# Mutational analysis of a minibinder against an antibiotic biosynthesis monooxygenase

The target is an antibiotic biosynthesis monooxygenase from Gammaproteobacteria.

Target sequence: MMISVFAVMIAKAGKKQQVLEIARANLNTVRAEQGCHEYRLVEDASDAGAFQKKLGEESFAFIEQWESMVALEAHLTTPHMQAYAKNTKDLLEDSAIYVMQSAD

Starting binder sequence: LYEKLKKAAEEIIAEMKELISKVEDEDDLDLYYPYFNEAFEEVAKAGGLNTKEAQLVAYDIYADAFAVLFEIIQARKEELKAKKQ

In silico complex, binder last:
């Protein structure tokens, strides 16, 4: 069963771009993982109008698709994800991770 | 096993630093992250790091080496930007 993830990263004041650079450096390694179907960085679109709920000025998110829960669990234990966590922990204020499956 | 893996990671980085210094296309620099990941995984497997416990020992070594690689790649990107100007 395909697993979708929306992972919001909330950086400390002034640290968003620093976290983004570390996250960008990890994109190709994550995209090469077995079972990774999508792994993208997103942020608030400019000028989306009144219906937009903002992630925040110091926030961005990952949009992810994993082949299975097993693939997602394997991803979370990789050295490169552990490195991401170690190298960003002092730059992040908070995070919110949503793990989702098809409701179709 | 820790010291051997740490030395191997340092050797991988040293070799990649030399290759990175010769890269002229900024887009090719980001390929060195998955290249490092593959090289490190091969060394870790050869050293017997195939269990979850062994992976925990390896992650600090990986993270420290990644931080060094990140700085090398970012510095080269800045050099290439300066050449375009």
């Amino acid at each position: 069963m395909m697993i979708s993830v929306f992972a919001v990263m909330i950086a400390k004041a002034g640290k968003k771009q620093q976290v983004l650079e570390i996250a960008r450096a990890n994109l190709n390694t994550v995209r090469a993982e077995q079972g990774c179907h999508e792994y993208r960085l997103v942020e608030d679109a400019s000028d989306a109008g009144a219906f937009q709920k903002k992630l925040g000025e110091e926030s961005f998110a990952f949009i992810e698709q994993w082949e299975s829960m097993v693939a997602l669990e394997a991803h979370l234990t990789t050295p490169h994800m552990q490195a991401y966590a170690k190298n960003t922990k002092d730059l992040l204020e908070d995070s919110a991770i949503y793990v989702m499956q098809s409701a179709d | 096993l820790y010291e051997k893996l740490k030395k191997a990671a340092e050797e991988i980085i040293a070799e990649m630093k030399e290759l990175i210094s010769k890269v002229e296309d900024e887009d090719d620099l980001d390929l060195y992250y998955p290249y490092f990941n593959e090289a490190f995984e091969e060394v870790a497997k050869a050293g017997g790091l195939n269990t979850k416990e062994a992976q925990l020992v390896a992650y600090d070594i990986y993270a420290d080496a990644f931080a060094v690689l990140f700085e090398i790649i970012q510095a080269r990107k800045e050099e290439l930007k300066a050449k375009k100007q």

Every structure and outcome described here is a computational prediction, not a laboratory measurement.

## 1. Y62L

Y62, in the binder's helix 3, rests against target P79, H80 and A83. Compared with the starting design, our first baseline, Y62L is predicted to reduce affinity sharply. No reliable binding mode emerges, perhaps because leucine cannot replace the ring's broad surface. The mutation is discarded.

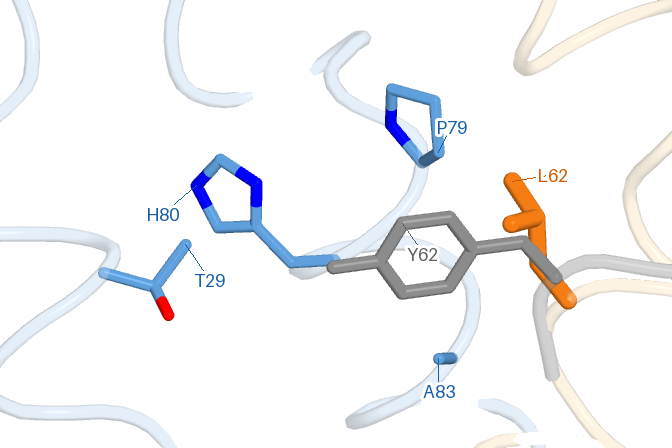
Y62L overlaid on the baseline pose near target T29, P79, H80 and A83, with the old side chain gray, the new one orange and target residues blue. Here and below, any dashes link polar atoms that lie close in one sampled model; the text counts only contacts that most of the models share.

## 2. N37Y

N37, in binder helix 2, contacts target T29 and hydrogen-bonds to H80. Following N37Y, the modelled complex is less stable, and the baseline stands. The variant's placement is uncertain; tyrosine may be too bulky to reproduce that bond.

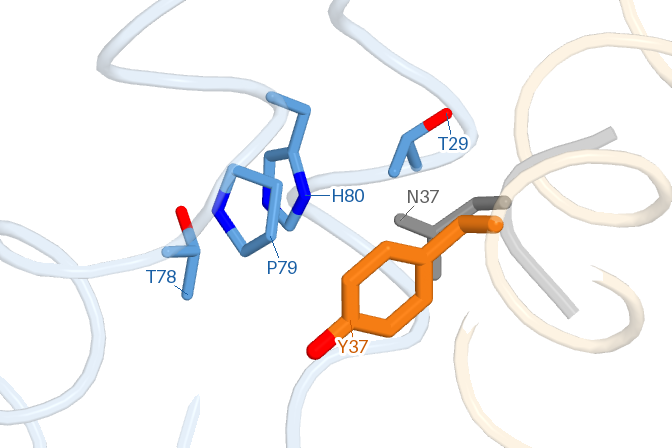
N37Y with target T29, T78, P79 and H80.

## 3. N37E+Y59N

This variant changes N37 again, together with Y59 of helix 3, which touches target Q82. Our calculations indicate that the pair favors complex formation, making it the new baseline.

E37 keeps the bond to target H80 and packs against P79 and H80 instead of T29, while N59 still meets Q82. New hydrogen bonds join binder A63's backbone to target N87, and binder Q74 to target E21. Glutamate's longer reach may help, but neither mutation can be credited alone.

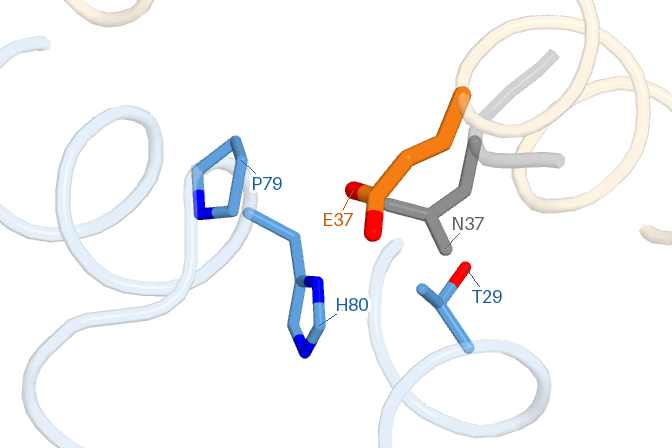
N37E with target T29, P79 and H80.

## 4. Y62F

Binder Y62 still covers target P79, H80 and A83. Relative to the baseline, Y62F is predicted to enhance affinity greatly, and it is carried forward.

F62 retains P79 and A83 but leaves H80, and binder F66 now packs against target A25. Taken with the leucine result, this suggests that the site wants an aromatic ring and accommodates a hydroxyl poorly.

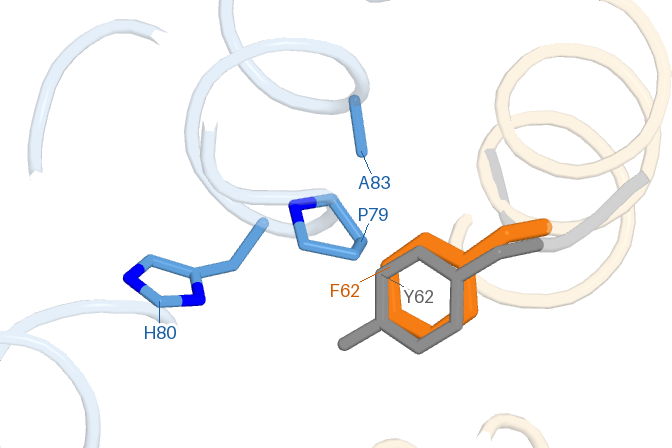
Y62F with target P79, H80 and A83.

## 5. Y33P

Y33, in binder helix 2, lies against target A25. Following Y33P, the modelled complex is far less stable, so tyrosine stays. The binder cannot be placed reliably. Proline removes both the ring and a backbone hydrogen-bond donor, probably compromising packing and helix geometry together.

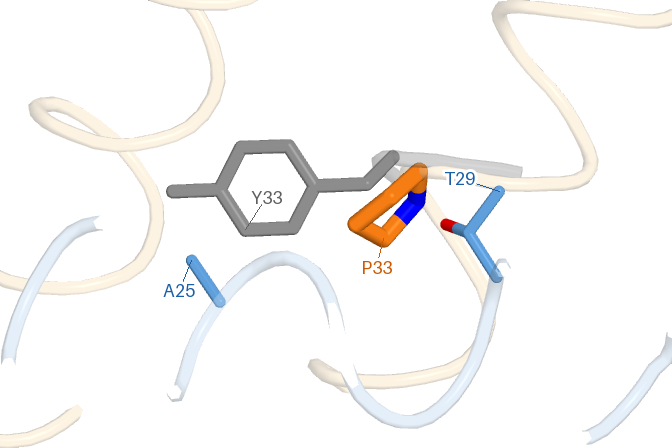
Y33P with target A25 and T29.

## 6. D60I

D60, in binder helix 3, forms a salt bridge with target K86. Our calculations indicate that D60I strongly disfavors complex formation, and it is dropped. Isoleucine only grazes K86, so the lost charge pairing is the likely cause.

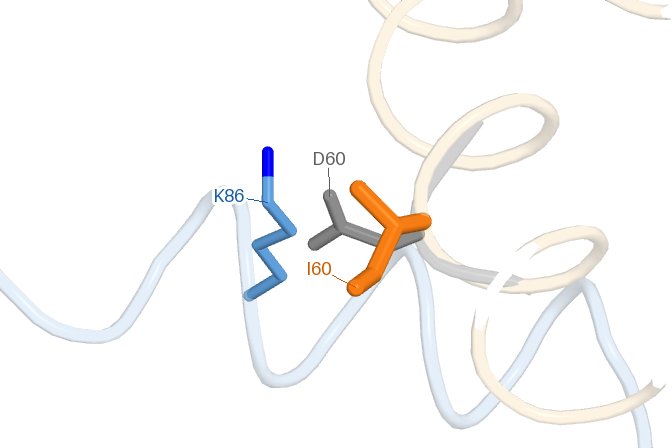
D60I with target K86.

## 7. Y33F+P34V+D60A+F70I

In binder helix 2, Y33 contacts target A25 and P34 brushes T29. In helix 3, D60 pairs with target K86 and F70 covers E21, I22 and A25. The combination is predicted to reduce affinity substantially against the baseline and is not retained.

F33 and I70 keep their partners, V34 packs against target N28 and T29, and binder Q74 gains packing on target E21. A60, however, hardly reaches K86. The missing salt bridge is a plausible culprit given D60I, although the other mutations may contribute.

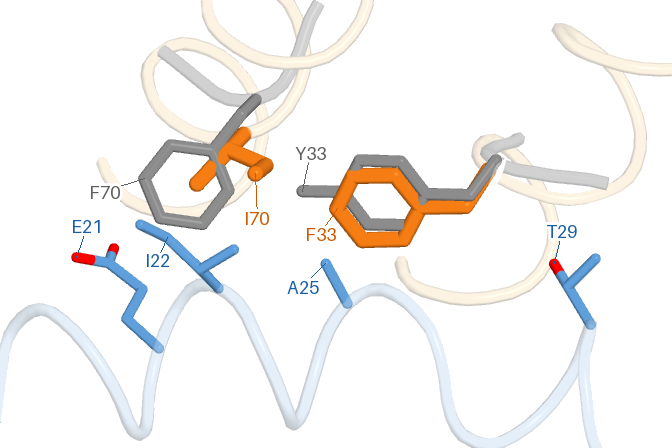
F70I and Y33F with target E21, I22, A25 and T29.

## 8. D30L+E37Q+A63V+F70H

Binder D30, in helix 2, skims target N28, E37 bonds to H80, and F70 covers the patch around I22. Binder A63 sits against target A83 and K86, its backbone bonded to N87. Following these mutations, the predicted complex is much less stable, and the baseline is kept.

No dependable arrangement is found. Valine might crowd the close approach at position 63, but the individual effects cannot be separated.

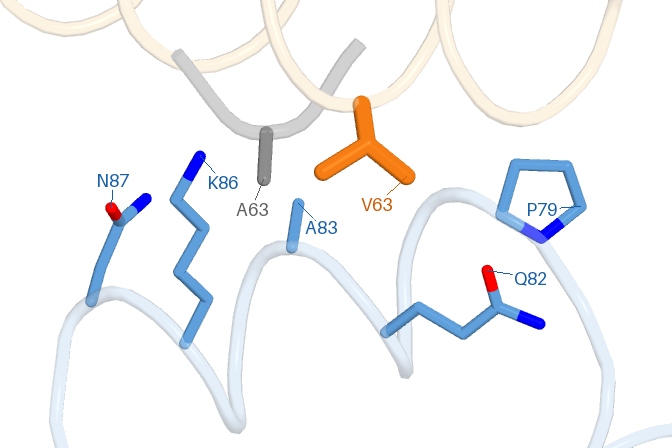
A63V with target P79, Q82, A83, K86 and N87.

## 9. Y33R+P34E+E37Q+D64S

Binder Y33, P34 and E37 meet target A25, T29 and H80, respectively, while D64 in helix 3 forms another salt bridge to K86. Our calculations indicate that this set heavily disfavors complex formation, so it is set aside.

The docking geometry is unresolved. Losing an aromatic contact and the charges facing H80 and K86 could each matter.

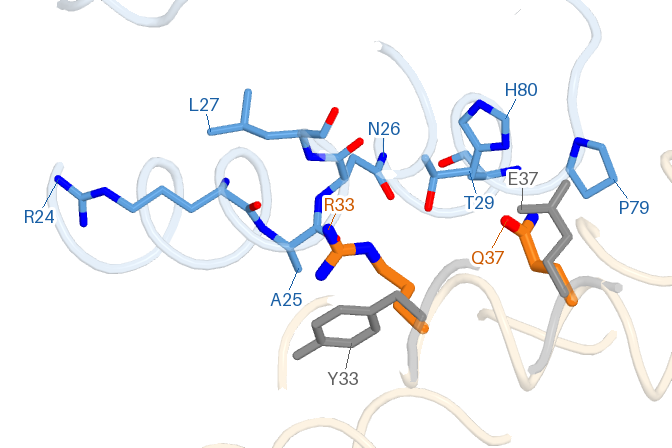
E37Q and Y33R overlaid on the baseline pose near target A25, T29, P79 and H80.

## 10. E37V

Binder E37 packs against target P79 and H80 and hydrogen-bonds to the latter. Compared with the baseline, E37V is predicted to reduce affinity markedly, and glutamate is retained.

V37 contacts target T29 instead, and binder A63 loses its backbone bond to target N87. Binder P34 and F62 gain packing on target N28 and H80, respectively, which apparently cannot compensate for the lost hydrogen bonds.

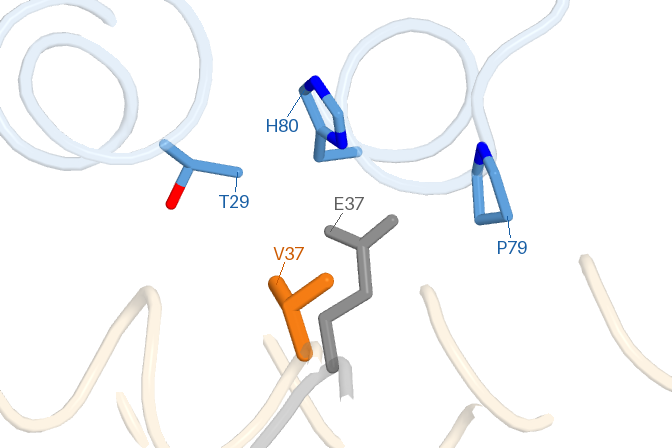
E37V with target T29, P79 and H80.

## 11. L31N+N59D+A63F+A67I

Binder L31 (helix 2) and A67 (helix 3) lightly touch target N28 and N87, respectively. Binder N59 meets target Q82, and A63 nestles against A83 and K86. Following these mutations, the modelled complex is far less stable, and none is adopted.

The model finds no convincing placement. Enlarging both alanines may hold helix 3 away from the target, although neither change is tested alone.

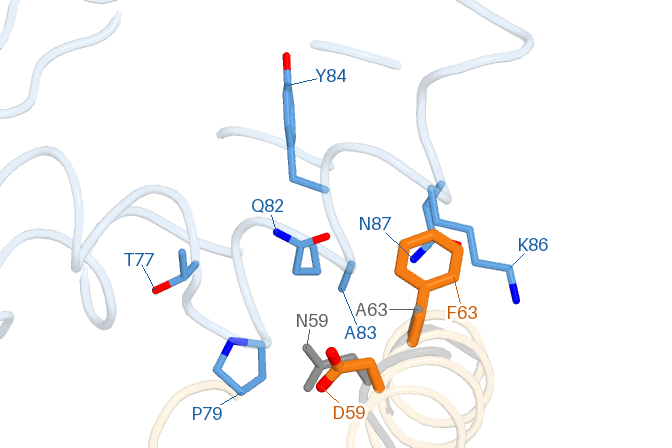
A63F and N59D overlaid on the baseline pose near target P79, Q82, A83, K86 and N87.

## 12. E37F+D64R

Binder E37 and D64 make polar links to target H80 and K86, respectively. Our calculations indicate that the pair strongly disfavors complex formation, leaving the baseline unchanged.

The binder's position is again uncertain. Phenylalanine cannot supply the hydrogen bond, and arginine would be expected to repel K86; either could be responsible.

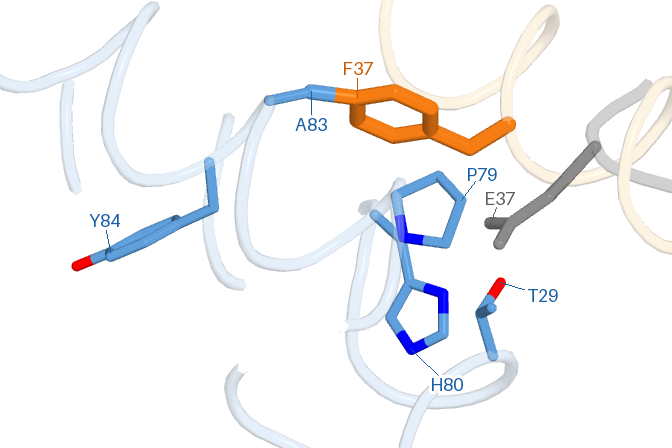
E37F with target T29, P79, H80, A83 and Y84.

## 13. K4Q

K4, in binder helix 1, has no persistent target contact. K4Q is predicted to leave affinity roughly at the baseline level and is not carried forward. Glutamine likewise stays clear of the target, which probably explains the indifference.

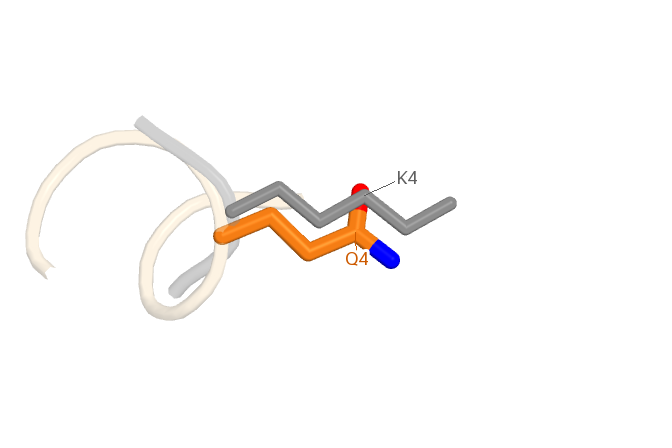
K4Q, with no target residue close enough to be drawn.

## 14. F66L

F66, in binder helix 3, spans target A25 and A83. Following F66L, the modelled complex is less stable, so the baseline remains. Leucine loses A25 and only brushes A83, suggesting that it is too small to bridge them.

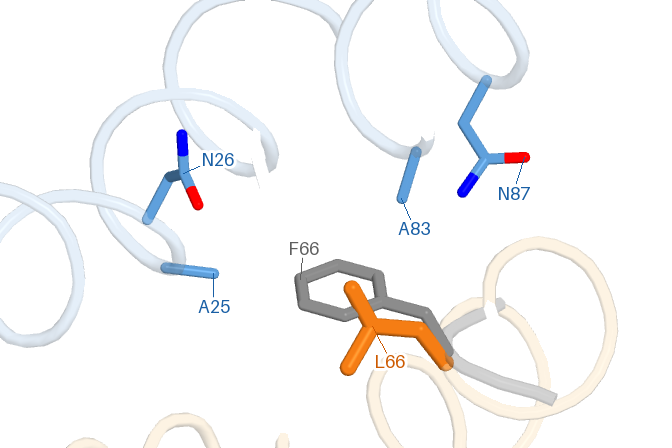
F66L with target A25, N26, A83 and N87.

## 15. D30A+F40Y+E41Y+F66W

In binder helix 2, D30 skims target N28, F40 has no lasting target contact, and E41 grazes P79. Binder F66 bridges target A25 and A83. Our calculations indicate that the combination favors complex formation, and it becomes the baseline.

W66 adds target I22 to its partners and Y41 packs against P79, while positions 30 and 40 remain peripheral. The added aromatic surface plausibly explains the gain, though no mutation is isolated.

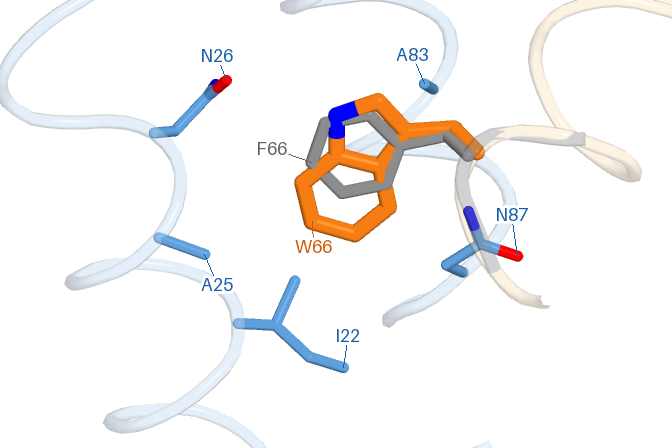
F66W with target I22, A25, N26, A83 and N87.

## 16. Y33P

Binder Y33 still rests on target A25. Compared with the updated baseline, Y33P is predicted to reduce affinity severely and is rejected.

P33 scarcely contacts target T29. Binder W66 leaves target I22 and A25 for H80 and a hydrogen bond to N26. Binder E37 loses its H80 packing, while D60 gains a backbone bond to target K86. Proline thus appears to disturb the interface well beyond its own site.

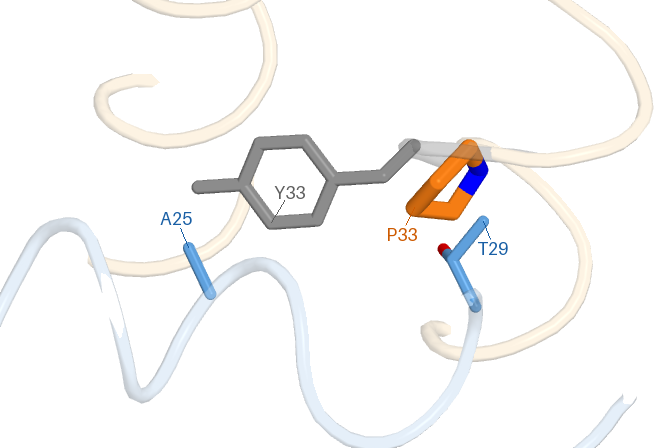
Y33P with target A25 and T29.

## 17. Y41N+D64L

Binder Y41 packs against target P79, and D64 pairs with K86. Following Y41N+D64L, the predicted complex is much less stable, and the pair is discarded. N41 makes only glancing contact with P79 and L64 has no stable target partner, so both losses may contribute.

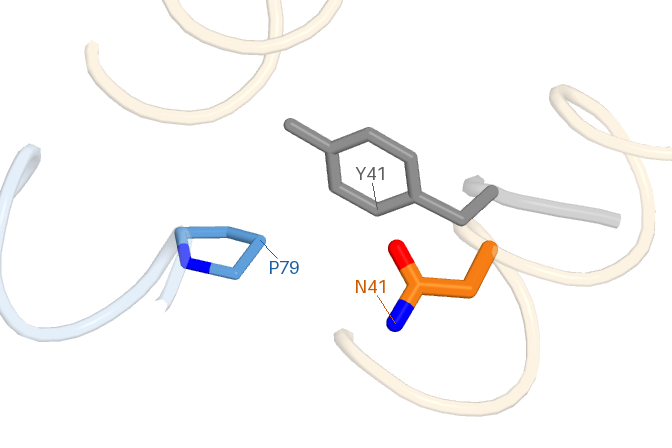
Y41N with target P79.

## The final design and the target's preferences

The best design is variant 15, which carries D30A+N37E+F40Y+E41Y+Y59N+Y62F+F66W. Its interface is modelled with confidence, and its predicted binding far exceeds that of the starting design.

Final binder sequence: LYEKLKKAAEEIIAEMKELISKVEDEDDLALYYPYFEEAYYEVAKAGGLNTKEAQLVANDIFADAWAVLFEIIQARKEELKAKKQ

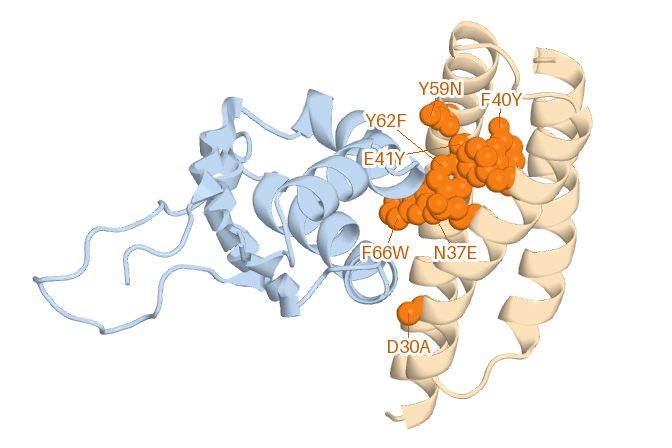
The final complex, with the target pale blue, the binder pale orange and side chains that differ from the start as orange spheres.

The predictions favor aromatic side chains on binder helices 2 and 3 covering two helical patches of the target, I22/A25 and P79/A83. The clearest preference is for phenylalanine at binder position 62, with a large ring at 66 bridging the patches. Binder Y33, Y41 and F70 complete the packing, although the evidence for their rings is less direct.

Around this core, the predictions favor polar partners: binder E37 for target H80, and binder D60 and D64 for target K86, with D60 the better established. Binder N59 and Q74 hydrogen-bond to target Q82 and E21, respectively. Alanine appears to suit binder position 63, whose backbone bonds to target N87.

The changes to avoid in the binder are leucine at 62 or 66, proline at 33, valine or aromatic residues at 37, and loss of the acid at 60. Enlarging A63 and replacing D64 also appear unfavorable, but both are tested only alongside other mutations.